Researcher: The target is the transcriptional repressor NrdR from Moraxellaceae: MHCPFCNAPDSKVIDSRLAAEGRQIRRRRECTTCSERFTTFETYDVVMPRVIKSNGRYEPFDEAKLKRSLQHALQKRPVGLDQIDTTLSEISQKLRSLGEREVPSRLIGEAVMEALYDLDHVAYVRFASVYRDFQDVDAFRQAIDQMRSSQ

The starting minibinder is: GEEELEEEVAKVDKMDEKSILKLMEKIEEVIPEVDPSNKKEQKKLFKMYKKANKIYMKRNGINFTIFK

Predicted starting complex, target first:
Amino acid sequence: MHCPFCNAPDSKVIDSRLAAEGRQIRRRRECTTCSERFTTFETYDVVMPRVIKSNGRYEPFDEAKLKRSLQHALQKRPVGLDQIDTTLSEISQKLRSLGEREVPSRLIGEAVMEALYDLDHVAYVRFASVYRDFQDVDAFRQAIDQMRSSQ
Amino acid sequence: GEEELEEEVAKVDKMDEKSILKLMEKIEEVIPEVDPSNKKEQKKLFKMYKKANKIYMKRNGINFTIFK
């Protein structure tokens, strides 16, 4: 780790502590050249797969964009922000568990629909009616009937 | 009823968010009560629902390109 003050290549760790509820290691360092002290943070880097769009382009997985989409789909539904954050984490883990470096964007949409079905059936029907191929009225009616029977 | 629903469909582009949600909720309540053999009425309600839903999502920034 280069010193941020003198750019010397080496420093020594003089203290290490768990931080952020165990998600980080906070280290106090001292430069071996200029003796200035500084703090570094170590955290895990969990790599999400890239997203393959229907037009063949690649995009990074954007958790914030996914969260905004969930919040909008659940607008005015009796679903709290904590439930949305938990759902976002579950979707992210499901995509990561596929073990692929890249996932089609349609799999993200399918994961969202599965999550909405469990979270709020009304939001599920609303999202699915536009996103999925509810091409005929029977599929739409079946989704509505399932919504009523699970409540 | 059917004439009133046709007027609602024609006006969806001008409805506010509360009115669009009420329309969707009403269709969600009505669809199970429609005779399963009456496909014409079911298809009319479904078309209105999809139009209302797409406008609601577009106005609220729900852009399906994130999933496509």

Modeller: All structures and outcomes here are computational predictions, judged at the binding interface rather than measured.

Researcher: How does the binder fare with Ile31→Asp in helix 2, Phe46→Trp in helix 3 and Lys68→Asn in its C-terminal tail?

Modeller: The combination is predicted to be neutral, so the starting design remains the current lead. Asp31 leaves the target's Phe140 and Arg141 for Arg148. Trp46 gives up target Asp136 and Val137 but reaches Ser129 and hydrogen-bonds to the Phe134 backbone, while Asn68 adds a backbone hydrogen bond to target Lys53. Gains and losses may cancel.

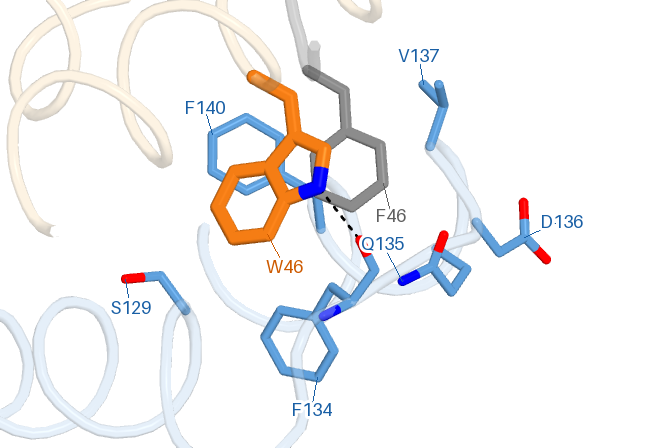
Phe46→Trp near target Ser129, Phe134 and Phe140, with the old side chain gray, the new one orange and target residues blue. Only one of the repeated predictions is pictured each time, with dashes for its possible hydrogen bonds; the text goes by what most predictions agree on, which may be fewer bonds.

Researcher: What about Phe46→Leu alone?

Modeller: It performs about the same in silico and is not kept. Leucine still rests against target Phe134, Val137 and Phe140, losing only Asp136, which suggests this hydrophobic patch does not require an aromatic partner.

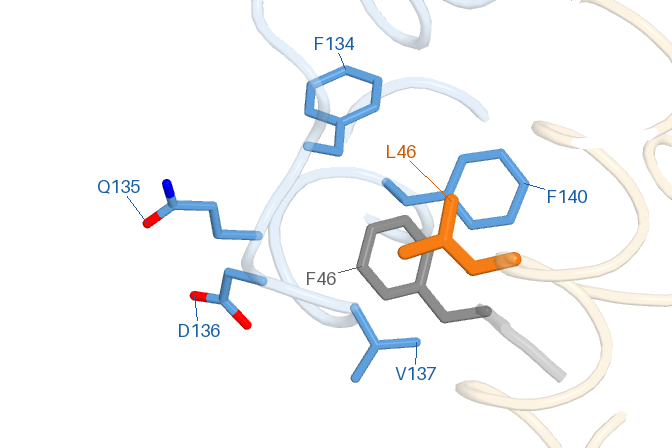
Phe46→Leu beside target Phe134, Val137 and Phe140.

Researcher: And Ile31→Leu with Phe67→Leu in the tail?

Modeller: Predicted binding is essentially unchanged, and the current lead stands. Leu31 keeps isoleucine's contacts and adds target Ile144. Leu67 holds on to target Ile108, Phe127 and Tyr131 but no longer reaches Leu66, Ser69, Gly109 or Val112. Either the remaining packing suffices or one mutation offsets the other.

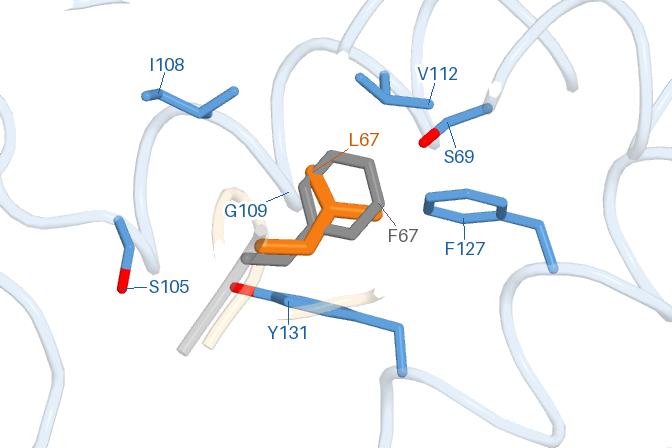
Phe67→Leu among target Ile108, Phe127 and Tyr131.

Researcher: What do Ile66→Asp and Lys68→Arg do in the tail?

Modeller: Together they are expected to enhance affinity greatly, and this design becomes the current lead. Ile66 simply lies against target Lys65, whereas Asp66 forms salt bridges with Lys53 and Lys65, plus backbone hydrogen bonds to Lys53 and Ser105. The binder's Arg68 keeps the backbone bond to target Ser105, packs against Tyr131 and hydrogen-bonds to the backbones of Val130 and Tyr131. A carboxylate suits neighbouring lysines, and arginine's broad guanidinium can span backbone carbonyls, so both may contribute.

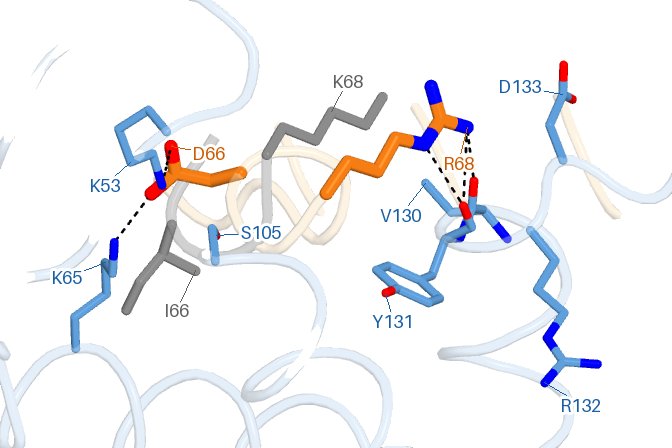
Ile66→Asp and Lys68→Arg with target Lys53, Lys65, Val130 and Tyr131.

Researcher: How about Gln42→Leu and Asn53→Ile in helix 3?

Modeller: The pair is predicted to be neutral and is not carried forward. Leu42 settles against target Val137, which glutamine only grazes. Ile53 trades hydrogen bonds with target Ser129 and the Arg126 backbone for packing against Arg126 and Val130, apparently an even exchange overall.

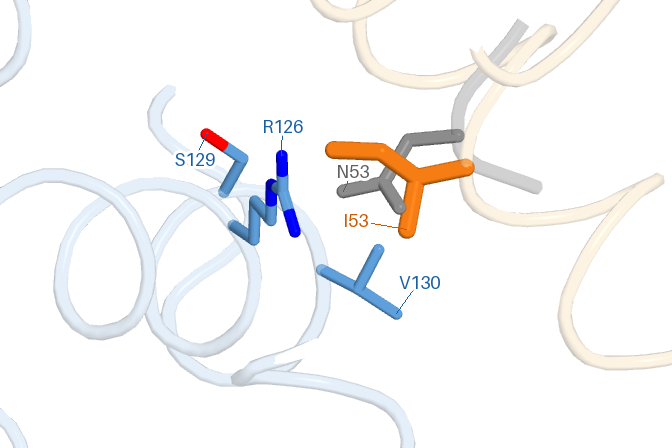
Asn53→Ile next to target Arg126, Ser129 and Val130.

Researcher: What happens with Phe64→Asn and Asp66→Trp in the tail?

Modeller: That design underperforms the current lead by a wide margin in silico. Phe64 nestles among target Ser69, His72, Ala73, Arg126, Phe127 and Val130, while the small, polar Asn64 finds no lasting partner. Trp66 spreads over target residues including Val51, Phe61 and Ile108 but forfeits the lysine salt bridges. The new packing seems unable to repay these losses.

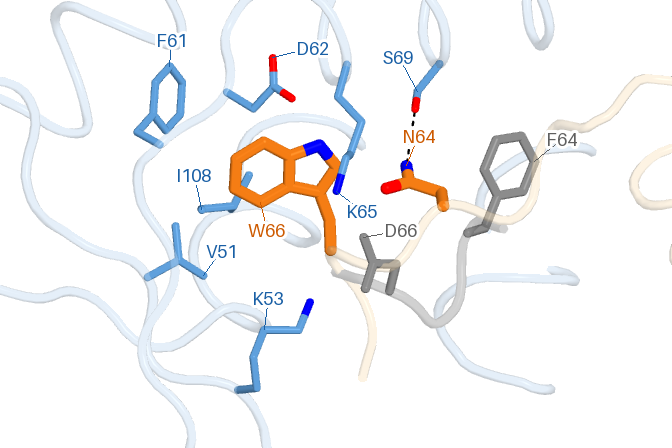
Asp66→Trp and Phe64→Asn near target Lys53, Phe61, Lys65 and Ser69.

Researcher: And Val34→Thr, in the loop after helix 2, with Asp66→Glu?

Modeller: It is predicted to bind much worse. Thr34 preserves the backbone hydrogen bond to target Arg141. Glu66 still pairs with target Lys65 but loses the Lys53 salt bridge and the Ser105 backbone bond. Its extra methylene may misplace the charge, although an effect of threonine cannot be excluded.

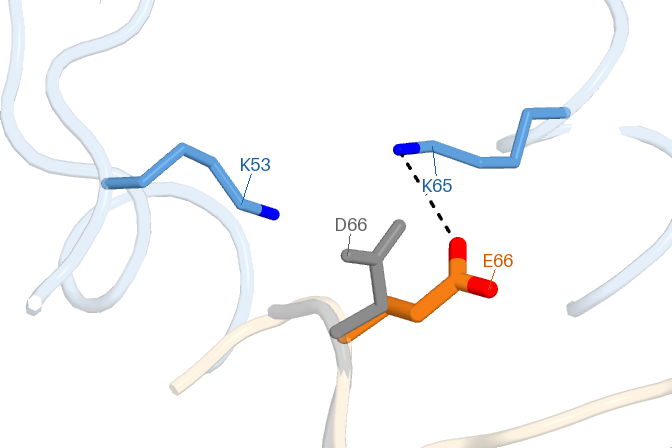
Asp66→Glu with target Lys53 and Lys65.

Researcher: What of Leu21→Glu in helix 2 and Met57→Lys in helix 3?

Modeller: They are predicted to be strongly deleterious. In the current lead, Leu21 leans on target Lys76 and Met57 on target Val130. Adding charge at these nonpolar contacts could be costly, but the variant cannot be placed reliably on the target, so its contacts are unknown.

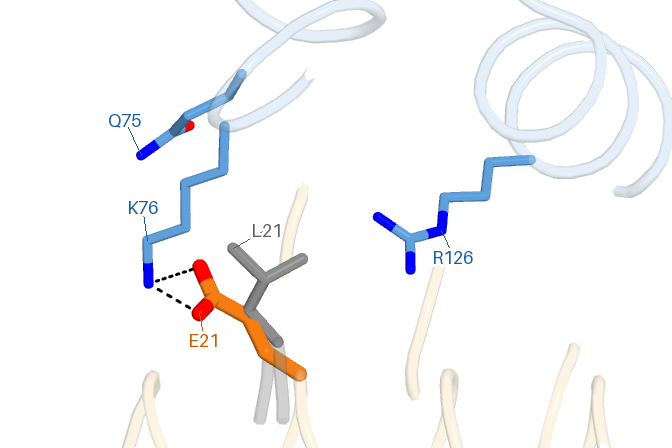
Leu21→Glu near target Gln75, Lys76 and Arg126.

Researcher: What does Arg68→Thr do on its own at the binder's C-terminus?

Modeller: It is expected to reduce affinity sharply. Threonine still touches target Tyr131, but the hydrogen bonds to Ser105, Val130 and Tyr131 disappear. As this is the only mutation, it argues that arginine's reach and hydrogen bonding matter here.

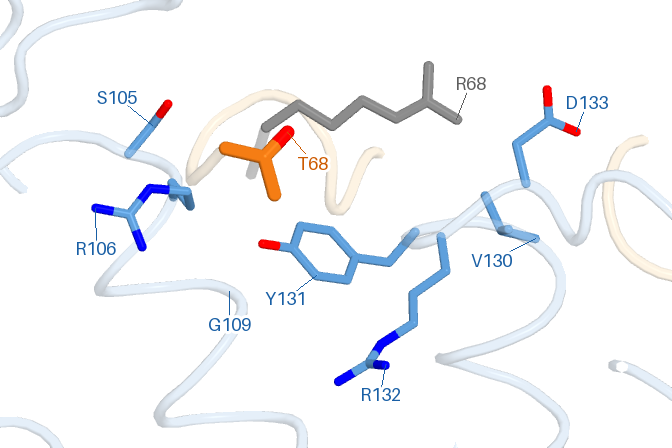
Arg68→Thr beside target Ser105, Val130 and Tyr131.

Researcher: How about Glu25→Asp in helix 2, Tyr56→Phe in helix 3 and Phe64→Leu?

Modeller: Predicted binding is far worse. Asp25 keeps the salt bridge to target Lys76 and adds one to Arg126, and Phe56 meets target His72 as tyrosine does. Leu64, however, retains only target Val130 from phenylalanine's broad pocket. That is the most visible loss, though the mutations' effects cannot be separated.

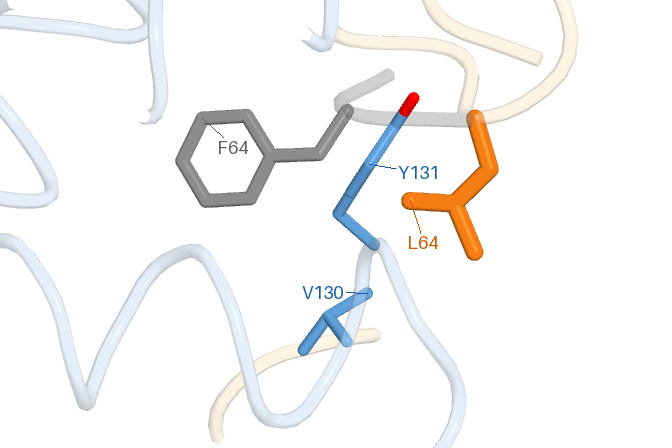
Phe64→Leu near target Val130 and Tyr131, with the old binder laid onto the new pose.

Researcher: And Phe67→Val alone?

Modeller: It underperforms heavily in silico. Phe67 fills a pocket lined by target residues including Leu66, Ile108, Gly109, Phe127 and Tyr131, and with valine no dependable binding arrangement emerges. Since leucine is tolerated in an earlier combination, short, branched valine may simply reach too little of the pocket.

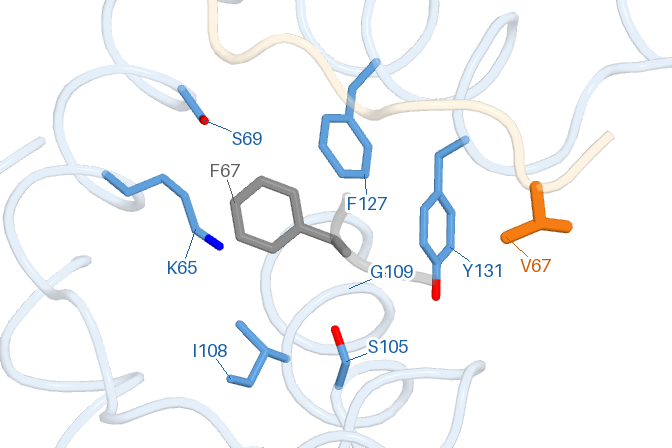
Phe67→Val among target Ile108, Phe127 and Tyr131, with the variant laid onto the earlier design's pose.

Researcher: What about Ile31→Phe alone?

Modeller: This mutation is predicted to be beneficial and joins the current lead. Isoleucine contacts target Phe140 and Ile144, with a backbone hydrogen bond to Arg141. Phe31 drops that bond but extends the packing to Val137 and Arg141. The larger ring probably covers this mostly hydrophobic face of the target helix more fully.

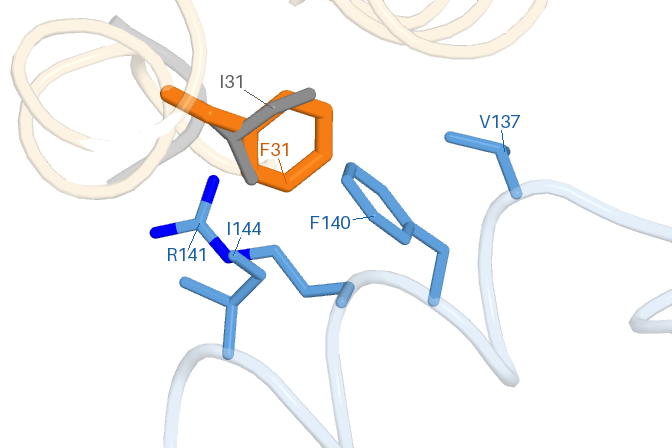
Ile31→Phe with target Val137, Phe140, Arg141 and Ile144.

Researcher: How does Glu25→Asp fare by itself?

Modeller: The design is predicted to bind much worse than the current lead. Glu25 only brushes target Lys76 and Arg126, whereas Asp25 forms a salt bridge with Arg126, so the local contacts do not explain the result. Elsewhere, alongside some gains, binder Glu28, Ile62 and Phe64 lose contact with target Val122, Arg68 and His72, respectively, perhaps reflecting a shifted fit.

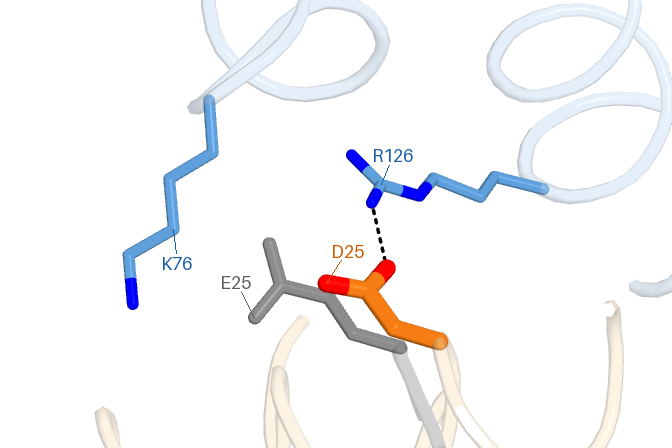
Glu25→Asp beside target Lys76 and Arg126.

Researcher: What comes of Lys22→Asp in helix 2, with Lys54→Arg and Met57→Leu in helix 3?

Modeller: This design outperforms the current lead in silico and replaces it. Lys22 has no stable partner, but Asp22 forms a salt bridge with target Lys76. Position 54 still makes no persistent contact, and Leu57 only skims target Val130, where methionine packs. Binder Glu33 also gains a salt bridge to target Arg148. Reversing the charge near Lys76 is a plausible cause, but no design isolates it.

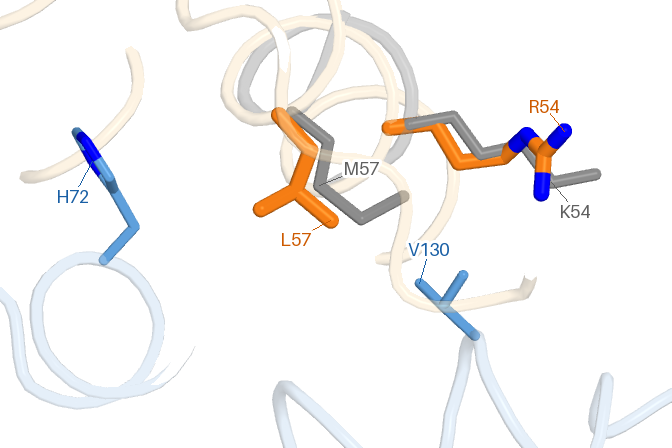
Met57→Leu and Lys54→Arg with target His72 and Val130.

Researcher: And Gln42→Leu on its own?

Modeller: No real change in affinity is expected, so glutamine stays. Leucine loses the hydrogen bond to target Arg141 and makes only glancing contact with it and Val137. Binder Lys39 also loses its salt bridge to target Asp138, suggesting these polar contacts count for little.

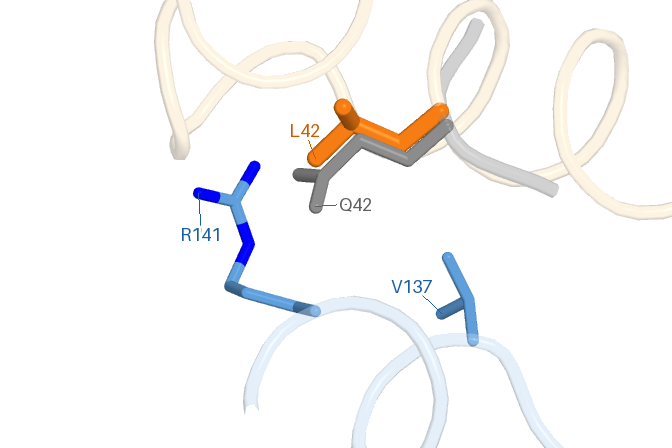
Gln42→Leu near target Val137 and Arg141.

Researcher: What about Phe31→Met, Phe46→Ile and Asp66→Thr together?

Modeller: The set is predicted to be highly deleterious. Met31 loses target Val137, and Ile46 keeps target Val137 and Phe140 while losing Phe134, Gln135 and Asp136. Thr66 replaces the salt bridges to target Lys53 and Lys65 with hydrogen bonds. Thinner packing and the missing charge could each contribute.

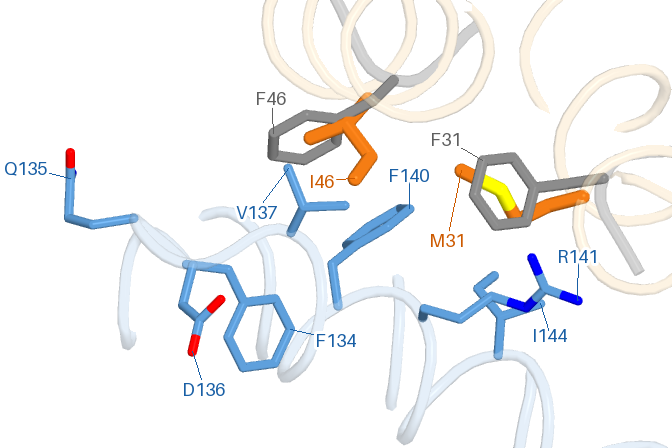
Phe46→Ile and Phe31→Met among target Phe134, Val137, Phe140 and Ile144.

Researcher: How do Leu21→Ala and, in the tail, Thr65→Ile fare?

Modeller: They are expected to reduce affinity substantially. Leu21 lies against target Gln75 and Lys76, while alanine scarcely reaches Lys76, and binder Met24 loses target Arg126. Ile65 sits more firmly on target Val130 than threonine does. Lost support along helix 2 may outweigh that gain.

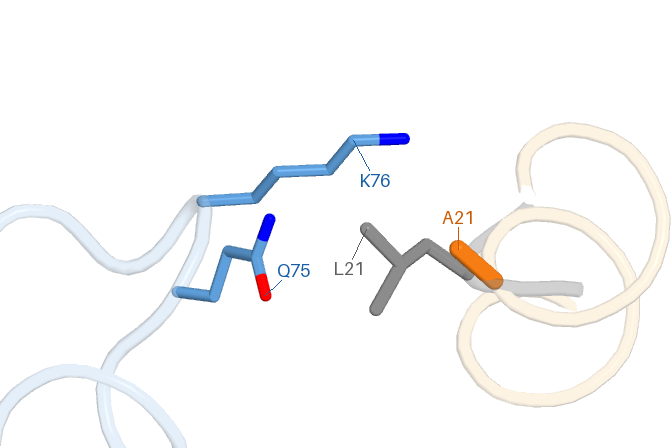
Leu21→Ala beside target Gln75 and Lys76.

Researcher: And Lys43→Glu in helix 3?

Modeller: It is predicted to be neutral, leaving the current lead in place. Both side chains rest on target Val137, presumably through their aliphatic stems, so the charge seems unimportant.

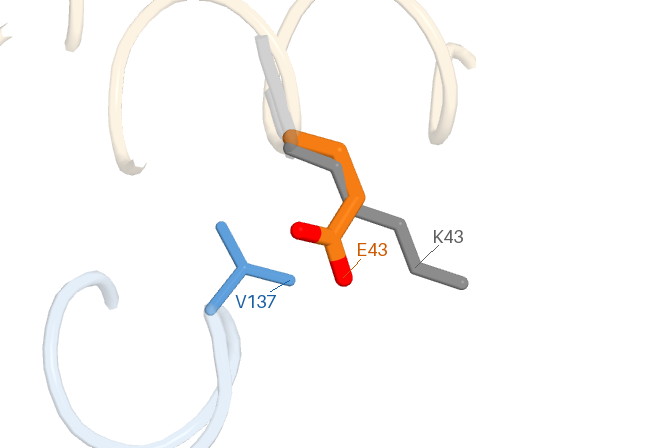
Lys43→Glu next to target Val137.

Researcher: What happens with Leu21→Ala, Met24→Phe and Pro32→Phe, all in helix 2?

Modeller: In silico, this design greatly underperforms. Ala21 keeps target Lys76 but loses Gln75, and Phe24 largely gives up methionine's contact with target Arg126. Phe32 retains proline's contacts and adds target Asp145, while binder Glu33 loses its salt bridge to Arg148. Both designs with Ala21 fare poorly, which hints at a role for leucine without isolating it.

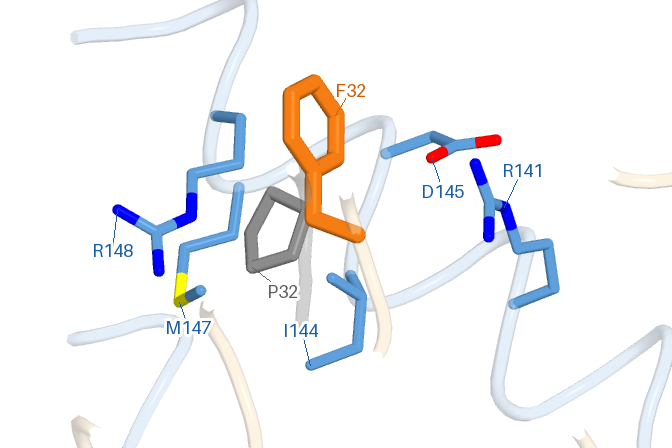
Pro32→Phe near target Arg141, Ile144, Asp145 and Arg148.

Researcher: Which design is best overall?

Modeller: The one carrying Lys22→Asp, Ile31→Phe, Lys54→Arg, Met57→Leu, Ile66→Asp and Lys68→Arg. It is predicted to bind far better than the start, with a confidently modelled interface. Its sequence is: GEEELEEEVAKVDKMDEKSILDLMEKIEEVFPEVDPSNKKEQKKLFKMYKKANRIYLKRNGINFTDFR

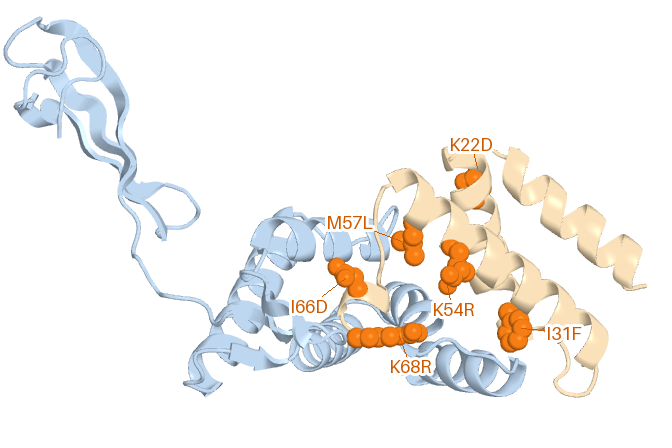
The final complex, with the target pale blue, the binder pale orange and side chains that differ from the start as orange spheres.

Researcher: So what does this target want from a binder?

Modeller: The predictions favor a closely fitted tail. That means phenylalanine at 64 against target Phe127 and Val130, aspartate at 66 between target Lys53 and Lys65, a large hydrophobic residue at 67 in the pocket by target Ile108, and arginine at 68 reaching the backbone of target Val130 and Tyr131.

On the binder's helices, they favor phenylalanine at 31 and a sizeable hydrophobic residue at 46, covering the patch around target Val137 and Phe140. Near target Lys76 they favor keeping binder Glu25 and, on evidence from combined mutations only, Leu21 and Asp22. Binder positions 42 and 43 appear more forgiving.

The predictions disfavor valine at 67, threonine at 68 and aspartate at 25, each costly alone. Shrinking Phe64 or replacing Asp66 or Leu21 also looks risky. Even a mutation that keeps the charge or adds a salt bridge can lower predicted affinity, so side-chain length and fit deserve as much attention as charge.